The target is a pyridine nucleotide-disulphide oxidoreductase dimerisation domain-containing protein from Actinomycetes.

Target sequence: MFTTPELGRVGLSETEALHAGYGIRIATMPVSAIPRARTVGQLDGAWKAVVERGTDRILGAALHGRGSSEVIAVIHMAMLGDVPYQQLRDAVITHPTMAEGLQLLFSDAFLAP

Starting antibody Fv, numbered sequentially along each chain: VH: QVQLVQSGAEVKKPGSSVKVSCKASGGSVIFIFFSWVRQAPGQGLEWMGWILPLLGITNYAQKFQGRVIITADESSNTAYMELNSLKSEDTAVYYCAKITFIADPDRPGGTTRFLGIWGQGTMVTVSS VL: DIVLTQTPLSLPVSLGDQASISCRSSQSLVRFDGNTLLHWYLQKPGQSPKLLIYKVSNRASGVPDRFSGSGSGTDFTLKISRVEAEDLGVYFCSQVGMSLRYTFGAGTKLELK

Co-folded model of the target and the binder:
């Protein structure tokens, strides 16, 4: 069965955030960069997040790939609490960790200055 | 619908600590923002802080910073509030509450948030 | 921090009276997105607080239409067109700020003359 990668989206896109007058930083990461995804052969998709300058809170995210709906729920909870991206990046998530990619996404490797 | 049931009343001496529990039913504790609010006899409501158990993240009101510890335990589906170095002024009913979020379909990215579900309250009396 | 000042602190009424309660904020509560997260709670004797009005003027589920909220910016009002016995108790205005930080007014006790 050939399926289109799932798309999960929450909050503002890059364009919407810019139009609303936010200063932003963009994180973009291919799913293939995640070691766990490479081990199980799930390489399709990309993750993108929009971070507000100054507050470091997450304004939005779009995740393409298998399992994206669970990860988007984690991002959404962080957004509702106005949690700075560093706290989400560094959080100890108490459920099985499809969120390994969040640590990478918000690292210096993928979060643009 | 989530329901919150709190532990029973406590009498404490000054200088001691109290730990109030808040057991959730009808939903997993890890997906709930638990807020704690207290009310001294005949007085108003005072927000103390919240926890998001999913991420282990807390936020405390400045007045209680350093004295309050809010935790949660997934296995028992219970949130806790511990208040240390008790004084007579800490005599109050302590409430746990769930923050309810409502999306605004007419304002993208807009979310209403309020304390929608409250526990029954726990009376803590601090006296010598 | 935002301070909410309620007046009056005690409001004696006869059943059937109109009642009006004021809440004044030390700062504007209008958010970037145009929302004003000013809420009203009612605490009946011996009970936990319950949401009455959210976002200035929206009645919570099950709240009768004799309750109305209004206001903007820093000045807000809760009105009860005809007080009934079940309306007695303490009314609190509340705001919620960044990072879900809550502030309450001191409360207005609605009581029989």

All structures and binding outcomes here are predictions drawn from a modelled interface, not measurements.

The first mutant pairs heavy-chain A103->E, at a CDR-H3 position with no steady target contact, with light-chain F32->K, where the ring rests against target Y22. The pair is expected to enhance affinity and becomes the current lead. Heavy-chain E103 hydrogen-bonds to target H76, while light-chain K32 still touches target Y22 and adds a salt bridge to E52. Unedited heavy-chain R113 also gains a hydrogen bond to the target's L80 backbone and a salt bridge to D82. These polar links probably explain the gain, though neither edit can be credited alone.

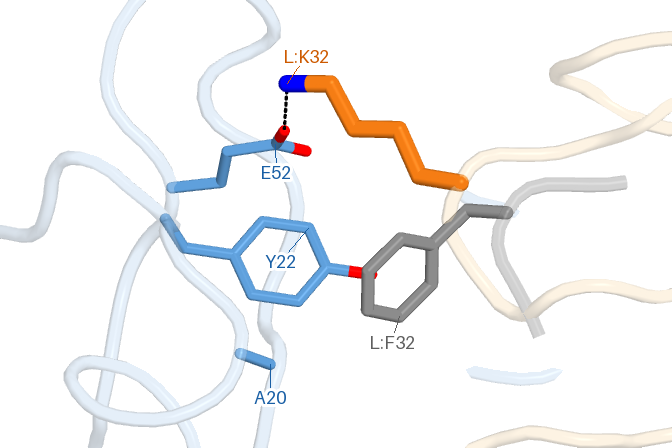
Light-chain F32->K near target A20, Y22 and E52, with the old side chain gray, the new one orange and target residues blue. Only one of the repeated predictions is pictured each time, with dashes for its possible hydrogen bonds; the discussion ignores those that don't recur across predictions.

Next come heavy-chain I57->S and F101->Y. In CDR-H2, I57 lies against target V83 and Q87; in CDR-H3, F101 covers target L80. Computed binding goes down sharply, and the antibody cannot be placed reliably. Both edits bring a hydroxyl to a nonpolar contact, which may be costly to bury.

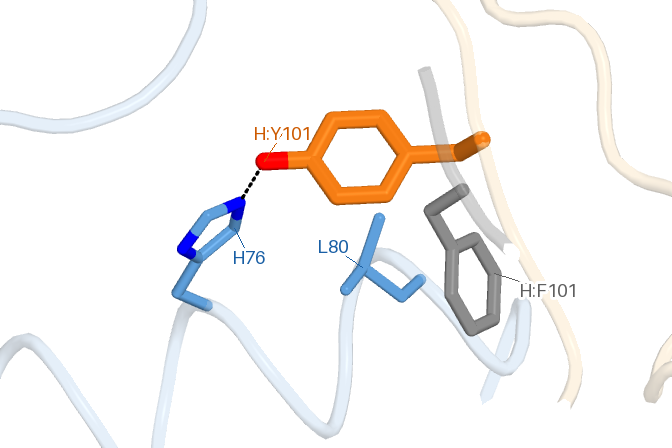
Heavy-chain F101->Y beside target H76 and L80.

The third mutant makes conservative heavy-chain edits: L54->I, F101->L, E103->D and R113->K. The old residues touch target V74 and M77, L80, H76, and L80 and D82, respectively. The modelled interaction gets much weaker. Heavy-chain I54 loses target V74, and the shorter D103 no longer reaches target H76. Heavy-chain K113 keeps the salt bridge but sits near the target's positive R57. Preserving chemical class evidently need not preserve reach or shape.

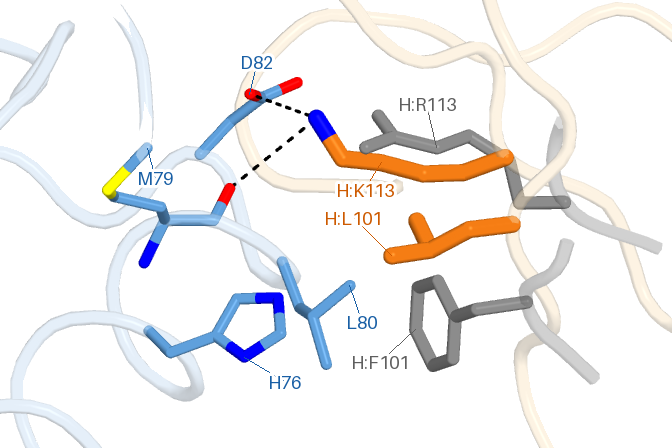
Heavy-chain R113->K and F101->L with target H76, M79, L80 and D82.

Heavy-chain R113->V and light-chain S99->D both alter partners of target D82, which forms a salt bridge with the arginine and a hydrogen bond with the serine's backbone. The combination is predicted to be very harmful, leaving no trustworthy binding geometry. Removing a positive charge and adding a negative one near an aspartate is a likely cause.

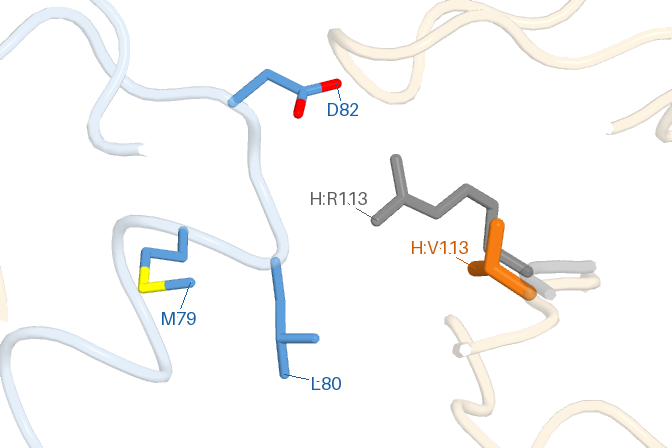
Heavy-chain R113->V overlaid on the earlier pose, near target M79, L80 and D82.

In heavy-chain CDR-H1, F33->L replaces a ring lying across target M77, L80 and G81. It comes with heavy-chain P108->A, where the CDR-H3 proline meets target G11 and L12. The modelled interface deteriorates. Heavy-chain L33 only grazes target G81, and A108 just brushes target L12 and A20, suggesting that the smaller side chains leave these surfaces poorly covered.

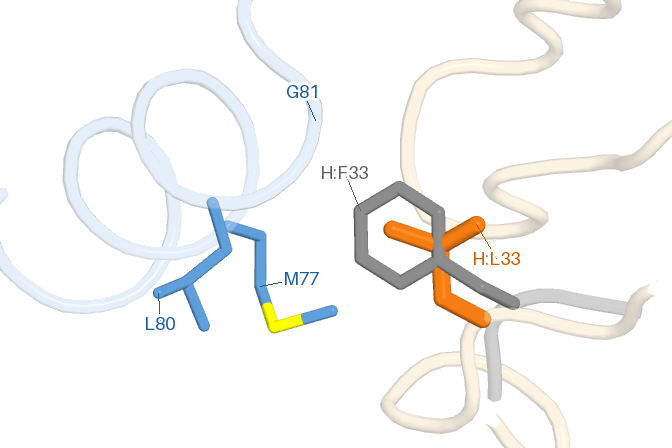
Heavy-chain F33->L against target M77, L80 and G81.

The sixth mutant combines heavy-chain F101->L and P108->W with light-chain D33->F and L100->R. The heavy-chain residues contact target L80 and the G11–L12 loop, while light-chain D33 skims target Y22 and light-chain L100 rests on target G81. This set is expected to reduce affinity greatly. No dependable complex emerges, so contacts cannot identify the cause, although the added bulk may be hard to accommodate.

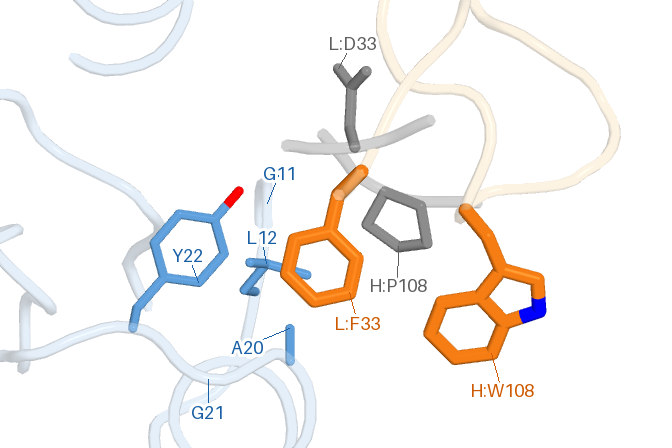
Heavy-chain P108->W and light-chain D33->F overlaid on the earlier pose, near target G11, L12, A20, G21 and Y22.

Heavy-chain F101->L and light-chain L100->R are then tried by themselves, again changing the residues over target L80 and G81. Computed binding goes down steeply. Heavy-chain L101 still touches target L80, but light-chain R100 moves to target D82 without a salt bridge. The pose shifts, with heavy-chain F33 losing target M77 and heavy-chain L55 losing target L88 and A91. The original pair may help hold the antibody in register.

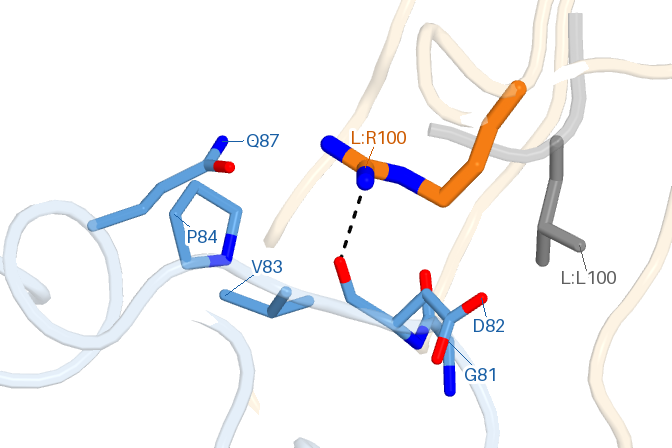
Light-chain L100->R near target G81, D82, V83, P84 and Q87, with the old binder overlaid on the new pose.

Heavy-chain F33->Y revisits the ring over target M77, L80 and G81, together with heavy-chain T111->I, where the threonine makes only glancing contact with target L80. The modelled interface improves, and this mutant becomes the current lead. Heavy-chain Y33 stays against target M77 and G81 and hydrogen-bonds to the backbone of both. Heavy-chain I111 and E103 now lean on target L80, and light-chain R31 gains a salt bridge to target D82. The hydroxyl probably suits this site because it finds backbone partners, while isoleucine adds nonpolar cover.

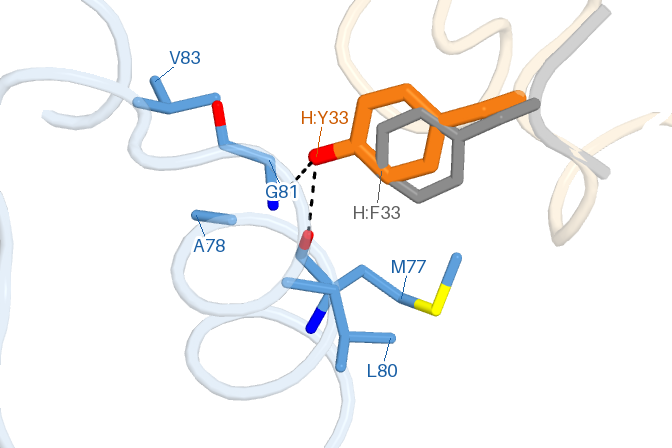
Heavy-chain F33->Y among target M77, A78, L80, G81 and V83.

The ninth mutant carries heavy-chain L54->V, L55->N and R113->Y, plus light-chain M98->E. Heavy-chain L54 touches target V74 and M77, and its neighbor L55 touches target L88, A91 and I93. The arginine binds target L80 and D82, and the methionine lies against target R57 and D82. The modelled interaction gets far weaker, with no reliable placement. Thinner hydrophobic contact and a more negative environment for target D82 could both contribute.

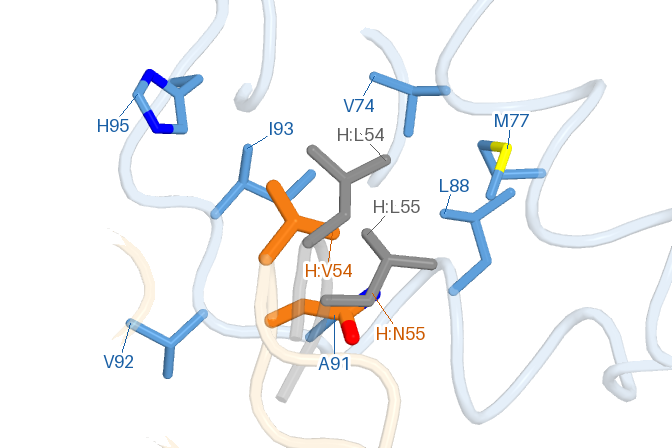
Heavy-chain L55->N and L54->V overlaid on the earlier pose, near target V74, M77, L88, A91 and I93.

Heavy-chain G109->L adds a side chain where CDR-H3 only skirts target G11, alongside light-chain L37->Q, at a position lacking steady target contact. The pair is predicted to be harmless but no real help, so the current lead stays. Heavy-chain L109 reaches target L12, Y22 and L59, while light-chain Q37 remains out of contact. The contacts do not explain why this extra packing brings no net gain.

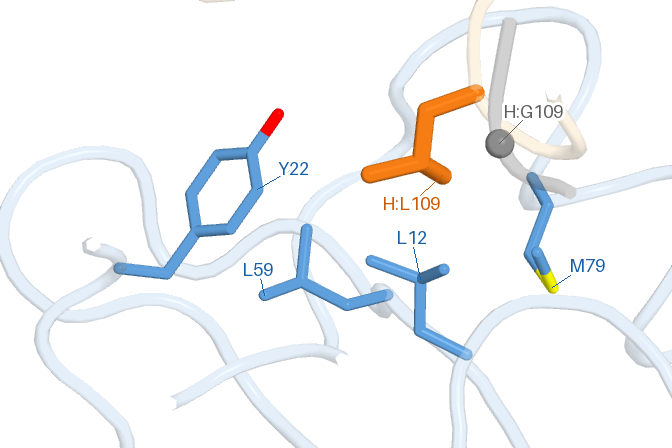
Heavy-chain G109->L with target L12, Y22, L59 and M79.

Heavy-chain G109->L appears again, now with heavy-chain L55->I and D106->E and light-chain S99->N. Heavy-chain L55 touches target L88, A91 and I93, heavy-chain D106 has no steady partner, and the serine hydrogen-bonds with target D82. Computed binding goes up, and all four edits enter the current lead. Light-chain N99 keeps a backbone hydrogen bond to target D82, lies against P84 and hydrogen-bonds to Q87. Heavy-chain I55 contacts target V74 and L88, L109 regains its hydrophobic patch, and E106 stays unengaged. Heavy-chain Y33 loses its bond to target G81 but joins heavy-chain W50 and I57 around target V83. A closer fit along the target's D82–Q87 stretch is a plausible explanation.

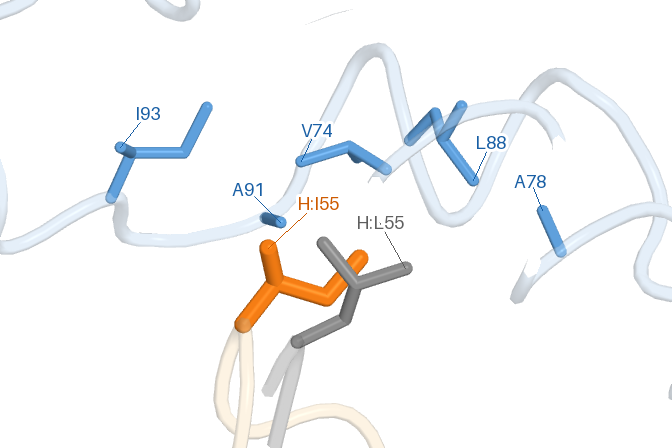
Heavy-chain L55->I near target V74, A78, L88, A91 and I93.

The twelfth mutant has heavy-chain I55->T and R113->Y with light-chain K32->Y and L100->V. The isoleucine touches target V74 and L88, and the arginine binds target D82 and the M79 and L80 backbone. The lysine meets target Y22, and the leucine sits on target G81, backbone bonded to backbone. These edits are expected to reduce affinity severely, and the pose becomes uncertain. Losing the arginine's charge while shrinking hydrophobic contacts may be responsible.

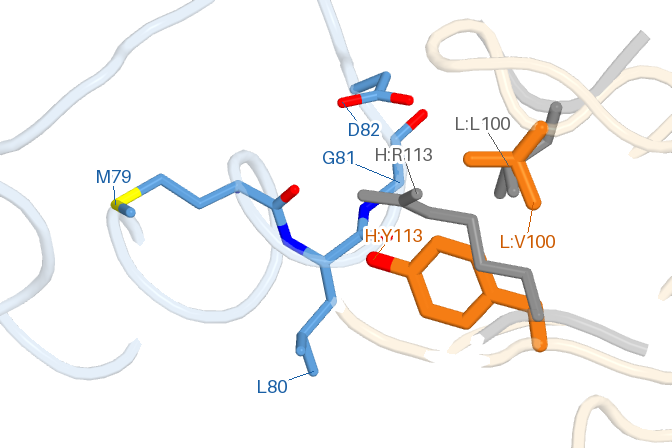
Heavy-chain R113->Y and light-chain L100->V overlaid on the earlier pose, near target M79, L80, G81 and D82.

Heavy-chain W50->L, L52->F, F101->H and P108->S alter residues touching target V83, M77, L80 and the G11–L12 loop, respectively. The modelled interface deteriorates badly. Heavy-chain F52 retains target M77, and H101 adds a hydrogen bond to the target's L80 backbone, but L50 and S108 have no steady contact. The lost nonpolar packing probably outweighs the new bond.

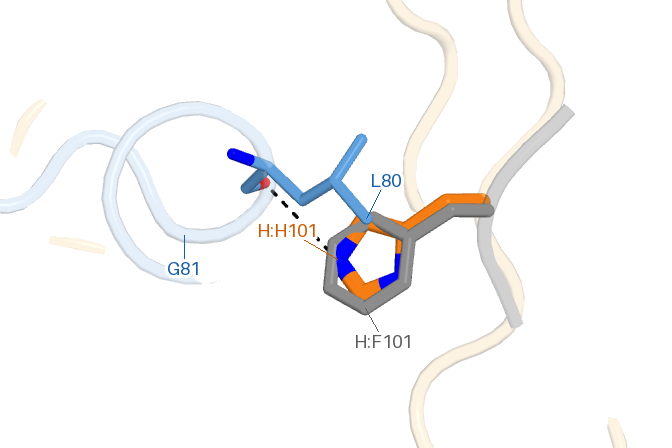
Heavy-chain F101->H beside target L80 and G81.

Heavy-chain F101->N and L109->G replace the ring on target L80 and the leucine on target L12, Y22 and L59. Together they are predicted to be very harmful. Heavy-chain N101 hydrogen-bonds to the target's L80 backbone and G109 to target R57, but the leucine's packing vanishes and heavy-chain E103 loses target H76 and L80. Since glycine served in earlier leads, losing the ring may be the larger cost.

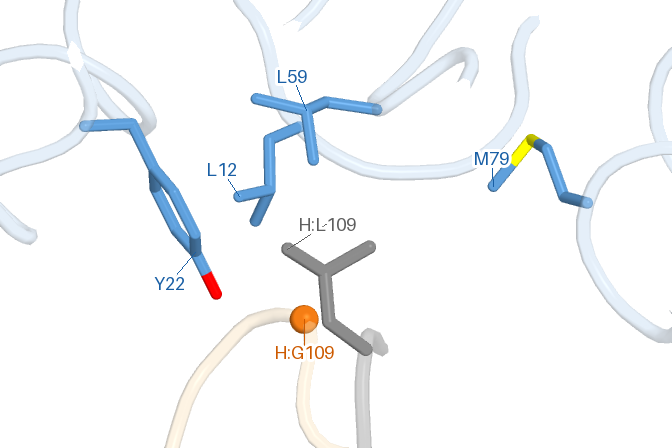
Heavy-chain L109->G with target L12, Y22, L59 and M79.

Another mutant joins heavy-chain R113->Y, at the residue binding target M79, L80 and D82, with light-chain L100->Q, over target G81. The modelled interaction gets much weaker. Heavy-chain Y113 hydrogen-bonds to target D82 and light-chain Q100 to the target's G81 backbone, yet the arginine's salt bridge and backbone links are gone, and heavy-chain E103 loses target H76. A neutral hydrogen bond seems a poor substitute for that network.

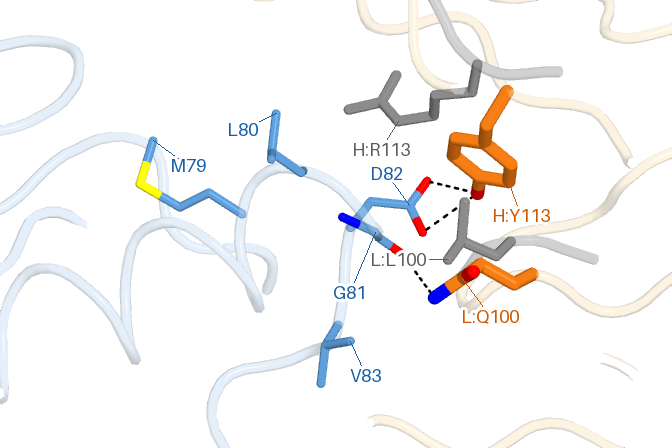
Heavy-chain R113->Y and light-chain L100->Q near target M79, L80, G81, D82 and V83.

Heavy-chain E103->Y changes the residue touching target H76 and L80, while heavy-chain R113->T changes the one linking target M79, L80 and D82. Computed binding goes far down. Heavy-chain Y103 preserves the glutamate's contacts, whereas T113 only brushes target L80. This points to the missing arginine as the likelier cause.

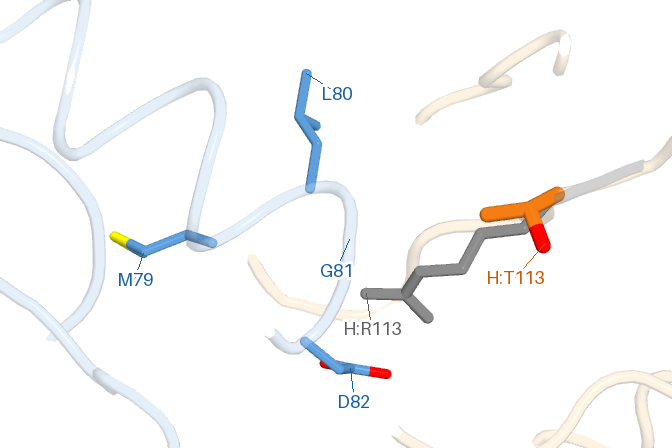
Heavy-chain R113->T near target M79, L80, G81 and D82.

Heavy-chain L52->I and F101->Y, over target M77 and L80, are combined with heavy-chain P108->L and L109->G, which between them cover target G11, L12, Y22 and L59. The mutant is expected to reduce affinity substantially. Heavy-chain I52 and Y101 keep their partners, and L108 reaches target L12, E16 and Y22, but G109 makes only faint contact. Heavy-chain Y33, W50 and I57 all lose target V83, suggesting that the antibody seats less well.

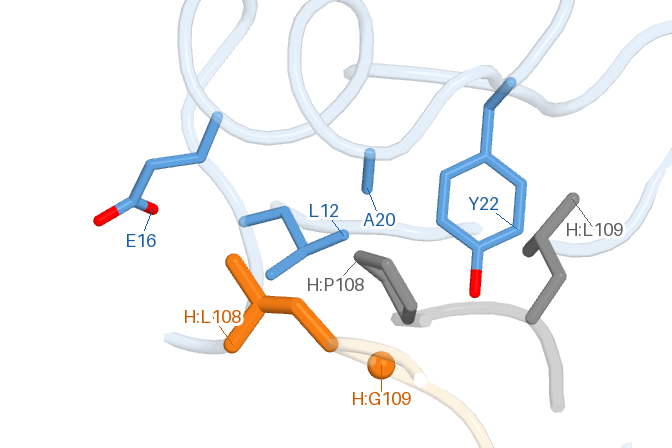
Heavy-chain P108->L and L109->G near target L12, E16, A20 and Y22, with the old binder overlaid on the new pose.

The best design overall is the eleventh mutant, with a confidently modelled interface and far stronger predicted binding than the start. It carries heavy-chain F33->Y, L55->I, A103->E, D106->E, G109->L and T111->I, plus light-chain F32->K and S99->N.

Final sequence: VH: QVQLVQSGAEVKKPGSSVKVSCKASGGSVIFIYFSWVRQAPGQGLEWMGWILPLIGITNYAQKFQGRVIITADESSNTAYMELNSLKSEDTAVYYCAKITFIEDPERPLGITRFLGIWGQGTMVTVSS VL: DIVLTQTPLSLPVSLGDQASISCRSSQSLVRKDGNTLLHWYLQKPGQSPKLLIYKVSNRASGVPDRFSGSGSGTDFTLKISRVEAEDLGVYFCSQVGMNLRYTFGAGTKLELK

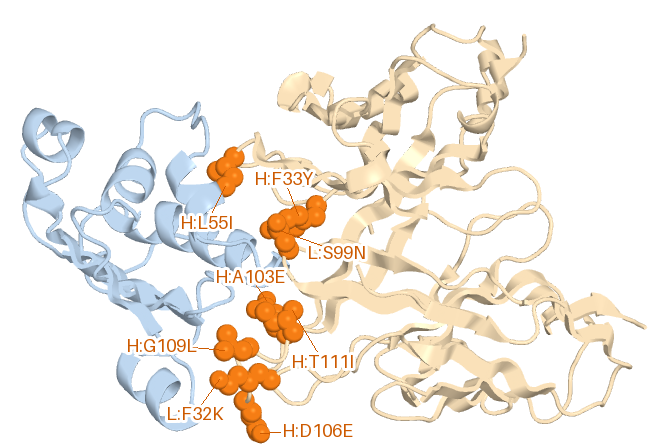
The final complex, with the target pale blue, the binder pale orange and side chains that differ from the start as orange spheres.

The predictions favor hydrophobic cover over the target's V74, M77, L80, V83 and L88. On the heavy chain, that means aromatic Y33, W50 and F101, supported by aliphatic residues at 52, 54, 55, 57 and 111. Light-chain L100 fits over target G81. Heavy-chain P108 and L109 extend the cover toward target L12 and Y22, although the leucine's own benefit is unproven.

Polar groups are favored where they complement that packing: heavy-chain R113 at target D82 and the adjacent backbone, heavy-chain Y33 at the target's M77 backbone, heavy-chain E103 at target H76, and light-chain N99 at target Q87. The predictions argue against adding acids near target D82, shrinking hydrophobic contacts, or trading them for isolated hydrogen bonds. Every mutant replacing heavy-chain F101 or R113, or light-chain L100, is predicted to bind much more weakly, though none of these edits is tested alone.